Target, the bacterial flagellar secretion chaperone FliS: MYGNGNGINAYRQTNVITADPGRLVLMCYEGAIGSLKTAKEKYISRDYEAKAKALQKAQTIICELMQALDFEKGGEVAGNLERLYNYMLRRITMGDLKGEVSAFDEVILMLEELESAWKEISHAPEKPGFIHDAGRGKPAASRAAGAY

Starting design, an 84-residue minibinder: LPEELKKLPPEIRRSLESVVRNMRRLKRLRDEGREEEARELGAIIYGALFFGALLRAAGVPPEDTGDPEIKAAIEAFERALAAQ

This is the structural model for those sequences.
């Protein structure tokens, strides 16, 4: 059965069992991105309670990612990530106060850039050829069917 | 970087570019078959994203996390890193 709501829970269980840390990080990025998109939608519809809940979820994810950085092992990479996560949190807060959805879009784009780079190193040598894009496994053009 | 991200404050833009550049360098090392160098850089990149998350999550009581999905992901992350 395609597209049922339980497909995501089964996907998460599989990733945990296979011990693939890269997929866990991608799940956090997807969660933050999705929550910011929801907050933007709820802001436009003036559903303030739903907007606040979605923003809080995104901020919680980003804050936990920042608080869990290992500067000894990650060095300059961890330092740069801390700076990025701090900026994202401040940008979200200021955008919410000013009613500027462009702030949410900016943070989404930052997260997507990081996510794209991460996906690139997670999809390396098992594909036949490198012309195949990362979206082929996600039928982006078939949104109506996408429970994936 | 996308055109919209070129407007980021310079320090933020440089940080984003640096992280992305390191990931692209990892991919290049793997594509060139330089496995030891790739493993060393991968340990830094994954360590910053995985070990850092694990250590901070372990220092934050689970009841302080507001979202069960995030809590579960952090716990799975900790388990996967401990198996490394």
């Amino acid at each position: 059965m395609y597209g049922n709501g339980n497909g995501i829970n089964a996907y998460r269980q599989t990733n945990v069992i296979t011990a693939d840390p890269g997929r866990l990080v991608l799940m956090c990025y997807e969660g933050a991105i999705g929550s910011l998109k929801t907050a933007k939608e709820k802001y436009i519809s003036r559903d303030y309670e739903a907007k606040a809940k979605a923003l809080q979820k995104a901020q919680t994810i980003i804050c936990e990612l920042m608080q869990a950085l290992d500067f000894e092992k990650g060095g300059e990479v961890a330092g740069n990530l801390e700076r990025l996560y701090n900026y994202m949190l401040r940008r979200i807060t200021m955008g919410d106060l000013k009613g500027e959805v462009s702030a949410f879009d900016e943070v989404i784009l930052m997260l997507e850039e990081l996510e794209s780079a991460w996906k690139e190193i997670s999809h390396a040598p098992e594909k036949p050829g490198f012309i195949h894009d990362a979206g082929r496994g996600k039928p982006a053009a078939s949104r109506a069917a996408g429970a994936y | 970087l996308p055109e919209e991200l070129k407007k980021l404050p310079p320090e933020i833009r440089r940080s984003l570019e640096s992280v992305v550049r390191n990931m692209r360098r990892l991919k290049r090392l793997r594509d060139e078959g330089r496995e030891e160098e790739a493993r060393e850089l991968g340990a830094i990149i994954y360590g910053a994203l995985f070990f850092g998350a694990l250590l901070r999550a372990a220092g934050v009581p689970p009841e302080d996390t507001g979202d069960p999905e995030i809590k579960a992901a952090i716990e799975a992350f900790e388990r996967a890193l401990a198996a490394q």

The site is largely helical. Binder helix 2 lies along the target's hydrophobic Leu81, Leu84, Leu114, Ala117, Trp118 and Ile121, bordered by polar Asn80 and Arg83. Binder helices 3 and 4 and their connecting loop extend toward target Pro21, Val25 and Ala68. All structures and binding effects described here are predicted by computation; none is measured.

## Variant 1

Phe50Arg, in the loop after helix 3, is expected to give a stronger binder. The phenylalanine rests against target Pro21, Val25 and Trp118. Arginine instead lies against target Ala68 and Asp70, hydrogen bonds to the backbone of Gln67 and Leu69, and pairs its own backbone with that of Ala68. The binder shifts, bringing its Leu54 onto target Ala68 and its Arg56 onto target Glu64. Arginine's reach and hydrogen-bond donors probably suit this accessible stretch of backbone, although the repositioning may also contribute. This variant becomes the working design.

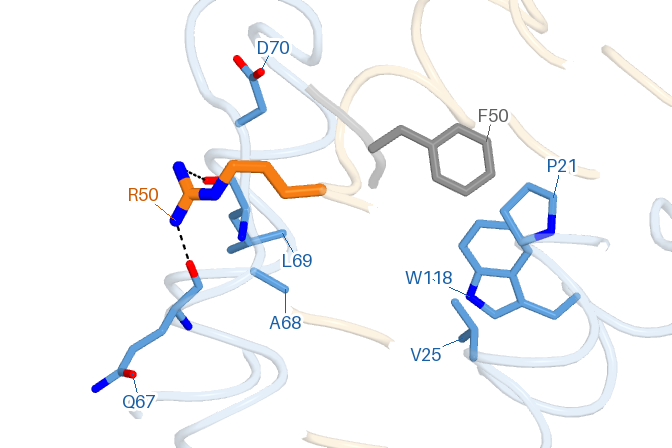
Phe50Arg, with the old side chain gray, the new one orange, and target residues including Pro21, Gln67, Ala68, Leu69 and Trp118 blue. The close-ups each come from a single predicted structure, whose polar contacts are dashed; a bond that most other predictions lack is treated as absent in the text.

## Variant 2

Pro2Ser/Asn22Asp leaves predicted binding about level with the working design and is not kept. Near the binder's N terminus, Pro2 only grazes target Glu113, and serine has no lasting contact. In helix 2, asparagine and aspartate alike just brush target Val77. Both positions seem too peripheral for these changes to matter.

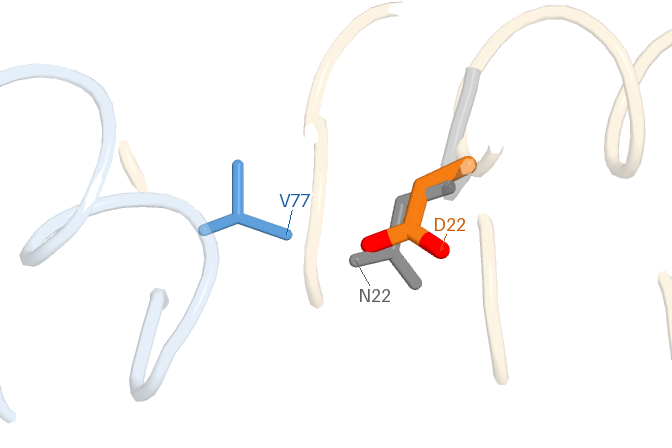
Asn22Asp beside target Val77.

## Variant 3

With Leu49Val/Phe77Val, the design is expected to be a stronger binder. In the loop after helix 3, Leu49 sits against target Val25 and Trp118, whereas valine only skims Ala68 and Asp70. In helix 5, Phe77 meets target Ala19 and Pro21, which valine no longer engages. Binder Arg56 also leaves target Glu64.

These losses do not explain the gain. Smaller side chains might help the binder settle, but neither change is tested alone, so neither can take the credit. Both join Arg50 in the working design.

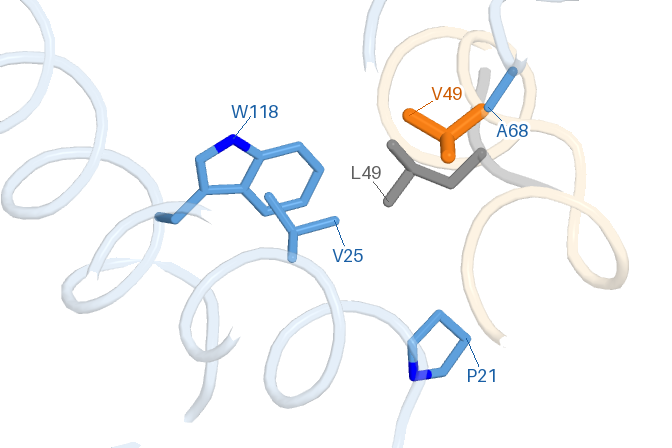
Leu49Val with target Pro21, Val25, Ala68 and Trp118.

## Variant 4

Val20Lys, in helix 2, is expected to bind about as well as the working design. Valine's nonpolar contact with target Ala117 gives way to a salt bridge with Glu113. Binder Val19 and Leu54 also lose their packing against target Asn80 and Val25, respectively. The charge pair may simply offset the lost packing, and Val20 stays.

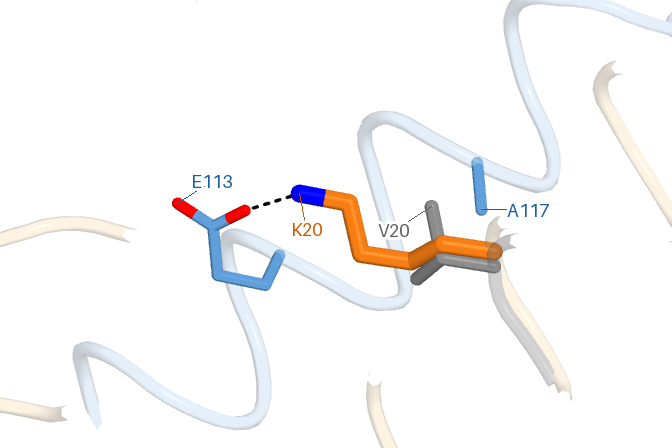
Val20Lys with target Glu113 and Ala117.

## Variant 5

No appreciable difference in binding is predicted for Lys27Arg/Val49Phe. In helix 2, Lys27 leans on target Glu120, while arginine makes only glancing contact with Glu120 and Ile121. Binder Phe49 reaches far beyond valine, into a largely hydrophobic pocket formed by target Val25, Leu65, Ala68, Leu69, Leu81, Tyr85 and Trp118. Despite this added packing, the pair brings no advantage and is set aside.

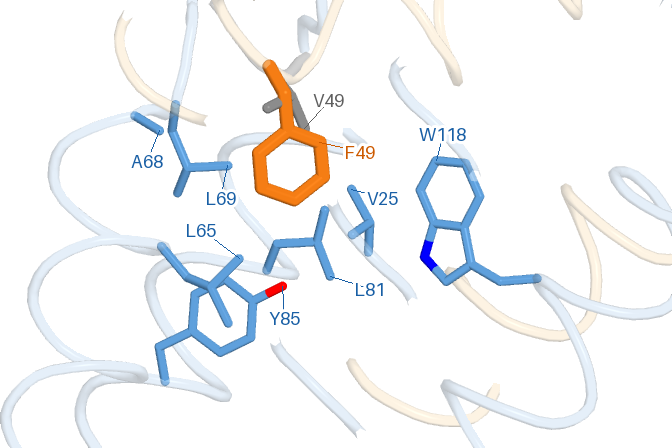
Val49Phe among target Val25, Leu65, Ala68, Leu69, Leu81, Tyr85 and Trp118.

## Variant 6

Pro61Val is expected to be neutral for binding. Neither residue holds a contact with the target from this loop between binder helices 4 and 5, and proline's backbone rigidity appears dispensable. The working design is unchanged.

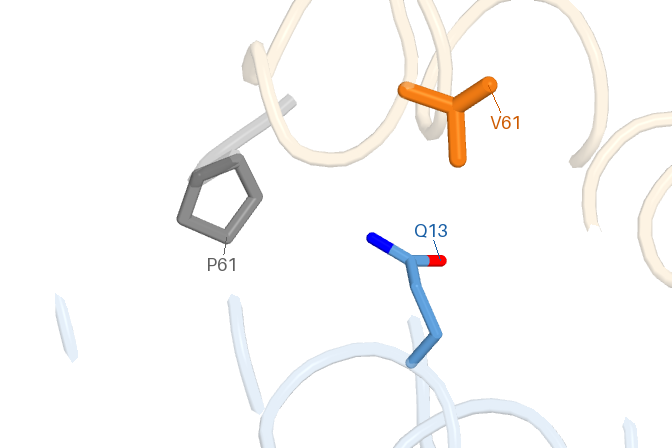
Pro61Val near target Gln13, with the old binder superimposed on the new pose.

## Variant 7

Lys27Arg/Tyr46Phe yields a binder of similar predicted strength and is not adopted. The pose shifts, and binder Arg27 forms a salt bridge with target Glu120. In helix 3, Phe46 preserves tyrosine's packing against target Trp118 and Ile121 and adds Pro21, but loses the hydrogen bond to the Ile121 backbone. Competition from water may limit the worth of both polar interactions.

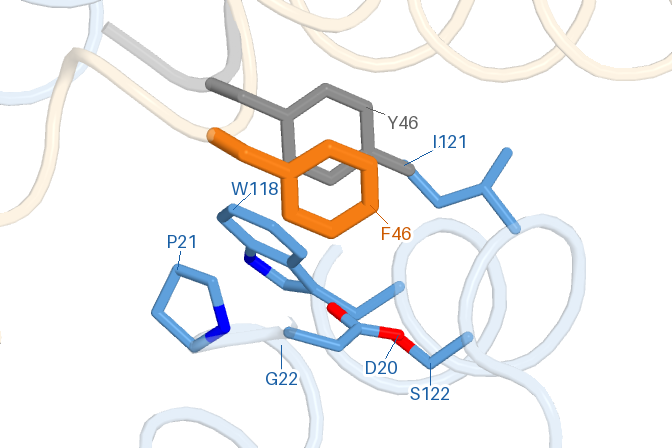
Tyr46Phe with target residues including Pro21, Trp118 and Ile121.

## Variant 8

The expected strength of Pro61Val/Ala73Leu roughly matches that of the working design. Both binder positions go from no persistent contact to nonpolar packing: Val61 against target Cys28, and Leu73, in helix 5, against target Val16 and Met27. Binder Arg24 also meets target Glu120. Widening the interface here apparently adds little, and neither change is retained.

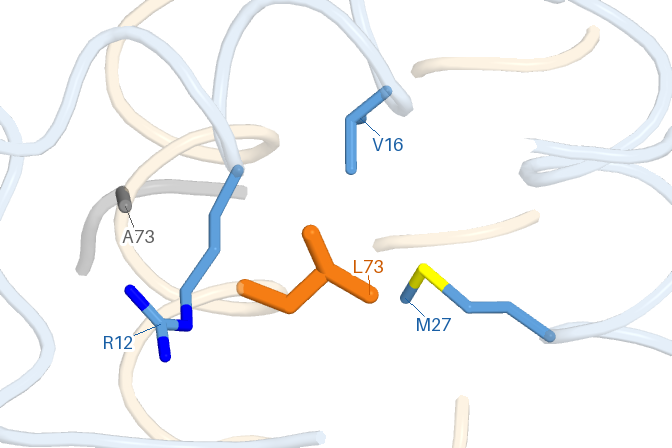
Ala73Leu with target Arg12, Val16 and Met27, the old binder overlaid on the new pose.

## Variant 9

Tyr46Phe/Asp67Ser is expected to be neither a stronger nor a weaker binder. The ring at binder position 46 stays on target Trp118 and Ile121 without its hydrogen bond. In the loop before helix 5, serine gives up the contact that aspartate makes with target Tyr11. Binder Arg24 gains target Glu120, while binder Leu54 loses target Val25. The Tyr11 contact looks expendable, but the pair is not carried forward.

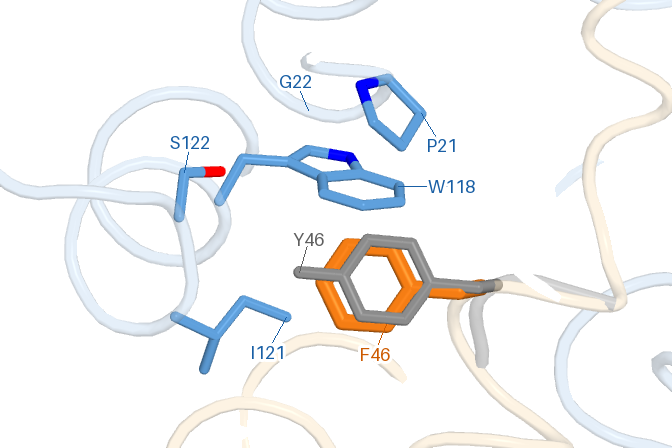
Tyr46Phe near target Pro21, Gly22, Trp118, Ile121 and Ser122.

## Variant 10

Gly47Trp, in helix 3, is expected to make a far weaker binder. Glycine lightly touches the target loop at Asp70, Lys73 and Gly74. Tryptophan lies against Lys73, but the binder moves: its Tyr46 loses packing with target Ile121, its Arg50 loses the hydrogen bond to the target Gln67 backbone, and its Leu54 leaves target Leu24. There is probably too little room for the bulky ring, so accommodating it disturbs contacts well beyond that position. Gly47 is retained.

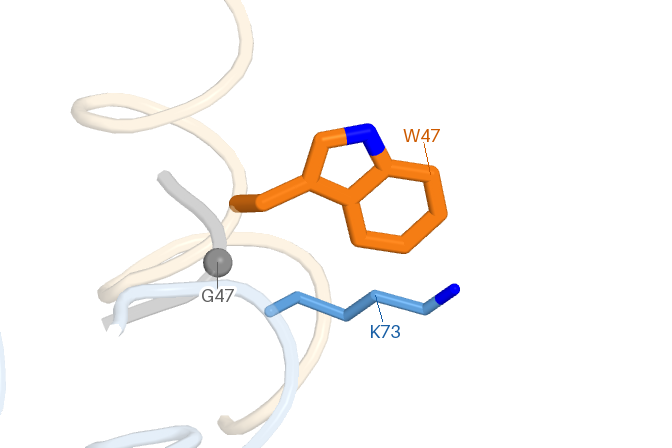
Gly47Trp against target Lys73.

## Variant 11

On its own, Tyr46Phe has little effect on predicted binding. Phenylalanine covers target Trp118 and Ile121 as tyrosine does and also reaches Pro21. The hydrogen bond to the target Ile121 backbone disappears, as does the contact of binder Leu16 with target Glu113. The ring therefore seems more important than the hydroxyl. The working design keeps Tyr46.

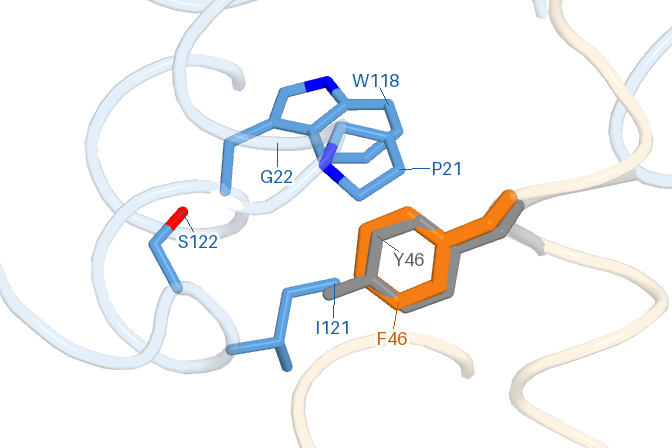
Tyr46Phe alongside target Pro21, Trp118 and Ile121.

## Variant 12

A binder of comparable strength is expected from Val49Phe alone. Valine's slight contact with target Ala68 and Asp70 is again replaced by extensive packing in the pocket that includes Val25, Leu65, Tyr85 and Trp118. The backbone of binder Ala57 gains a hydrogen bond to target Glu64, while binder Leu16 leaves target Glu113. The contacts do not reveal why filling the pocket brings no benefit. Val49 stays, although the position evidently tolerates a large side chain.

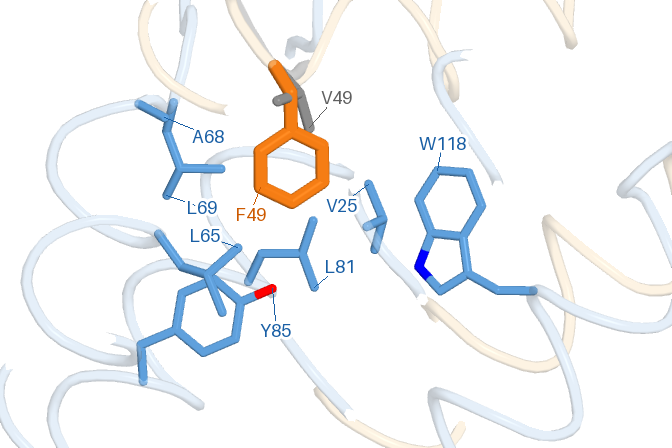
Val49Phe with target residues including Val25, Leu65, Tyr85 and Trp118.

## Variant 13

Glu17Ile/Ile70Leu leaves expected binding essentially as it is. Position 17, in binder helix 2, has no stable target contact with either side chain. In helix 5, Ile70 rests on target Asn15, whereas leucine only grazes Thr14, suggesting that precise fit matters little at this edge. Neither change is kept.

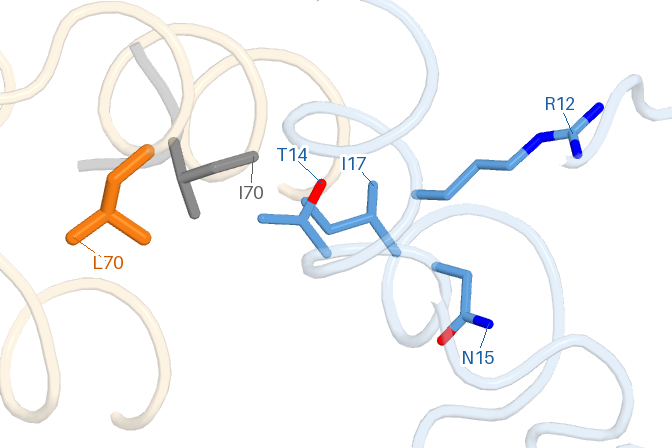
Ile70Leu with target Arg12, Thr14, Asn15 and Ile17.

## Variant 14

For Asp31Glu, in helix 2, predicted binding is about the same. The change preserves the charge, and neither side chain engages the target. The pose does shift, placing binder Arg24 against target Glu120 and binder Leu54 against target Glu64, without evident benefit. Asp31 remains.

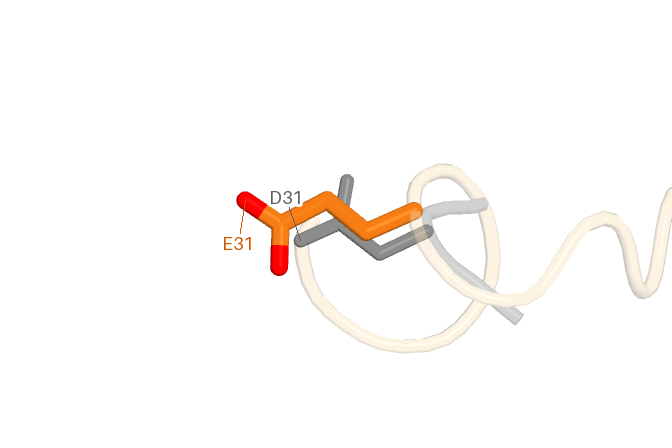
Asp31Glu, with no target residue close enough to be drawn.

## Variant 15

Together, Tyr46Phe/Val49Phe are expected to bind much like the working design. Binder Phe46 lacks the hydrogen bond but keeps target Trp118 and Ile121 and adds Gly22 and Tyr148. Binder Phe49 again occupies the hydrophobic pocket that valine hardly reaches. These individually neutral changes show no sign of cooperating and are not adopted.

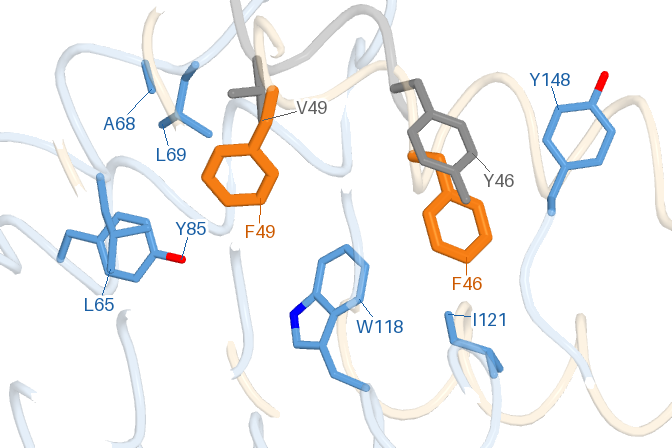
Tyr46Phe/Val49Phe with target residues including Leu65, Tyr85, Trp118, Ile121 and Tyr148.

## Variant 16

Ser15Ala, in helix 2, makes no clear difference to predicted binding. Alanine retains serine's packing against target Asn80 and Leu84 but loses the hydrogen bonds to Asn80 and Arg83. Those bonds may do little more than repay the cost of removing the hydroxyl from water. Ser15 is kept.

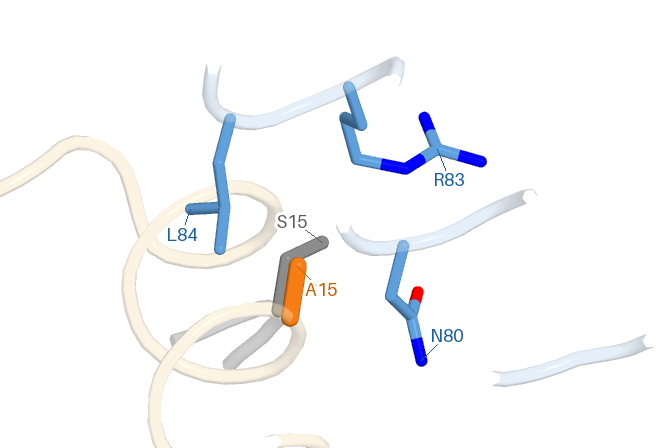
Ser15Ala with target Asn80, Arg83 and Leu84.

## Final design

The best design overall carries Leu49Val/Phe50Arg/Phe77Val and is expected to be a stronger binder than the starting design, with a confidently modelled interface.

Final sequence: LPEELKKLPPEIRRSLESVVRNMRRLKRLRDEGREEEARELGAIIYGAVRFGALLRAAGVPPEDTGDPEIKAAIEAVERALAAQ

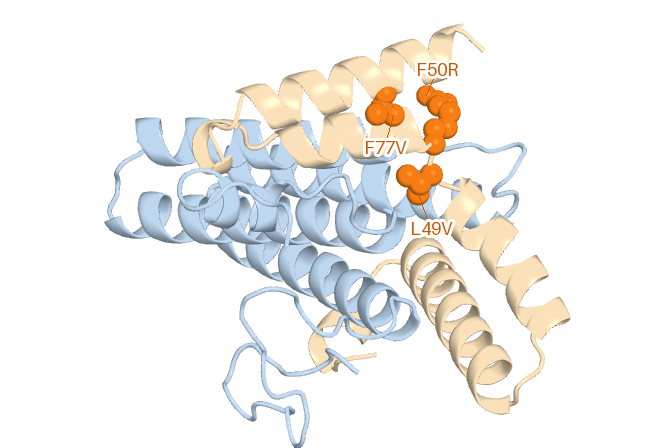
The final complex, with the target pale blue, the binder pale orange and side chains that differ from the start as orange spheres.

## What the predictions favor

The favored design presents a hydrophobic face of helix 2 (Ile12, Leu16, Val19, Met23 and Leu26) to target Leu81, Leu84, Tyr87, Leu114, Trp118 and Ile121. Alongside it, binder Glu11 pairs with target Arg83, and binder Ser18 with target Asn80. Binder Leu5 and Leu8 cover target Met110, while binder Leu54 sits among target Leu24, Val25, Cys28 and Leu65. These roles rest on modelled contacts, since none of these positions is varied.

The clearest tested preference is for arginine over phenylalanine at binder position 50, where it bonds to the target backbone from Gln67 to Leu69. Valines at binder positions 49 and 77 are favored as a pair, though phenylalanine does about as well at 49. Either tyrosine or phenylalanine at 46 serves against target Trp118 and Ile121.

The predictions argue against bulk at binder position 47, where glycine faces a target loop and tryptophan is strongly disfavored. They also give little reason to add contacts for their own sake: variants with extra salt bridges to target Glu113 or Glu120, or more packing at the periphery, are not expected to be stronger binders.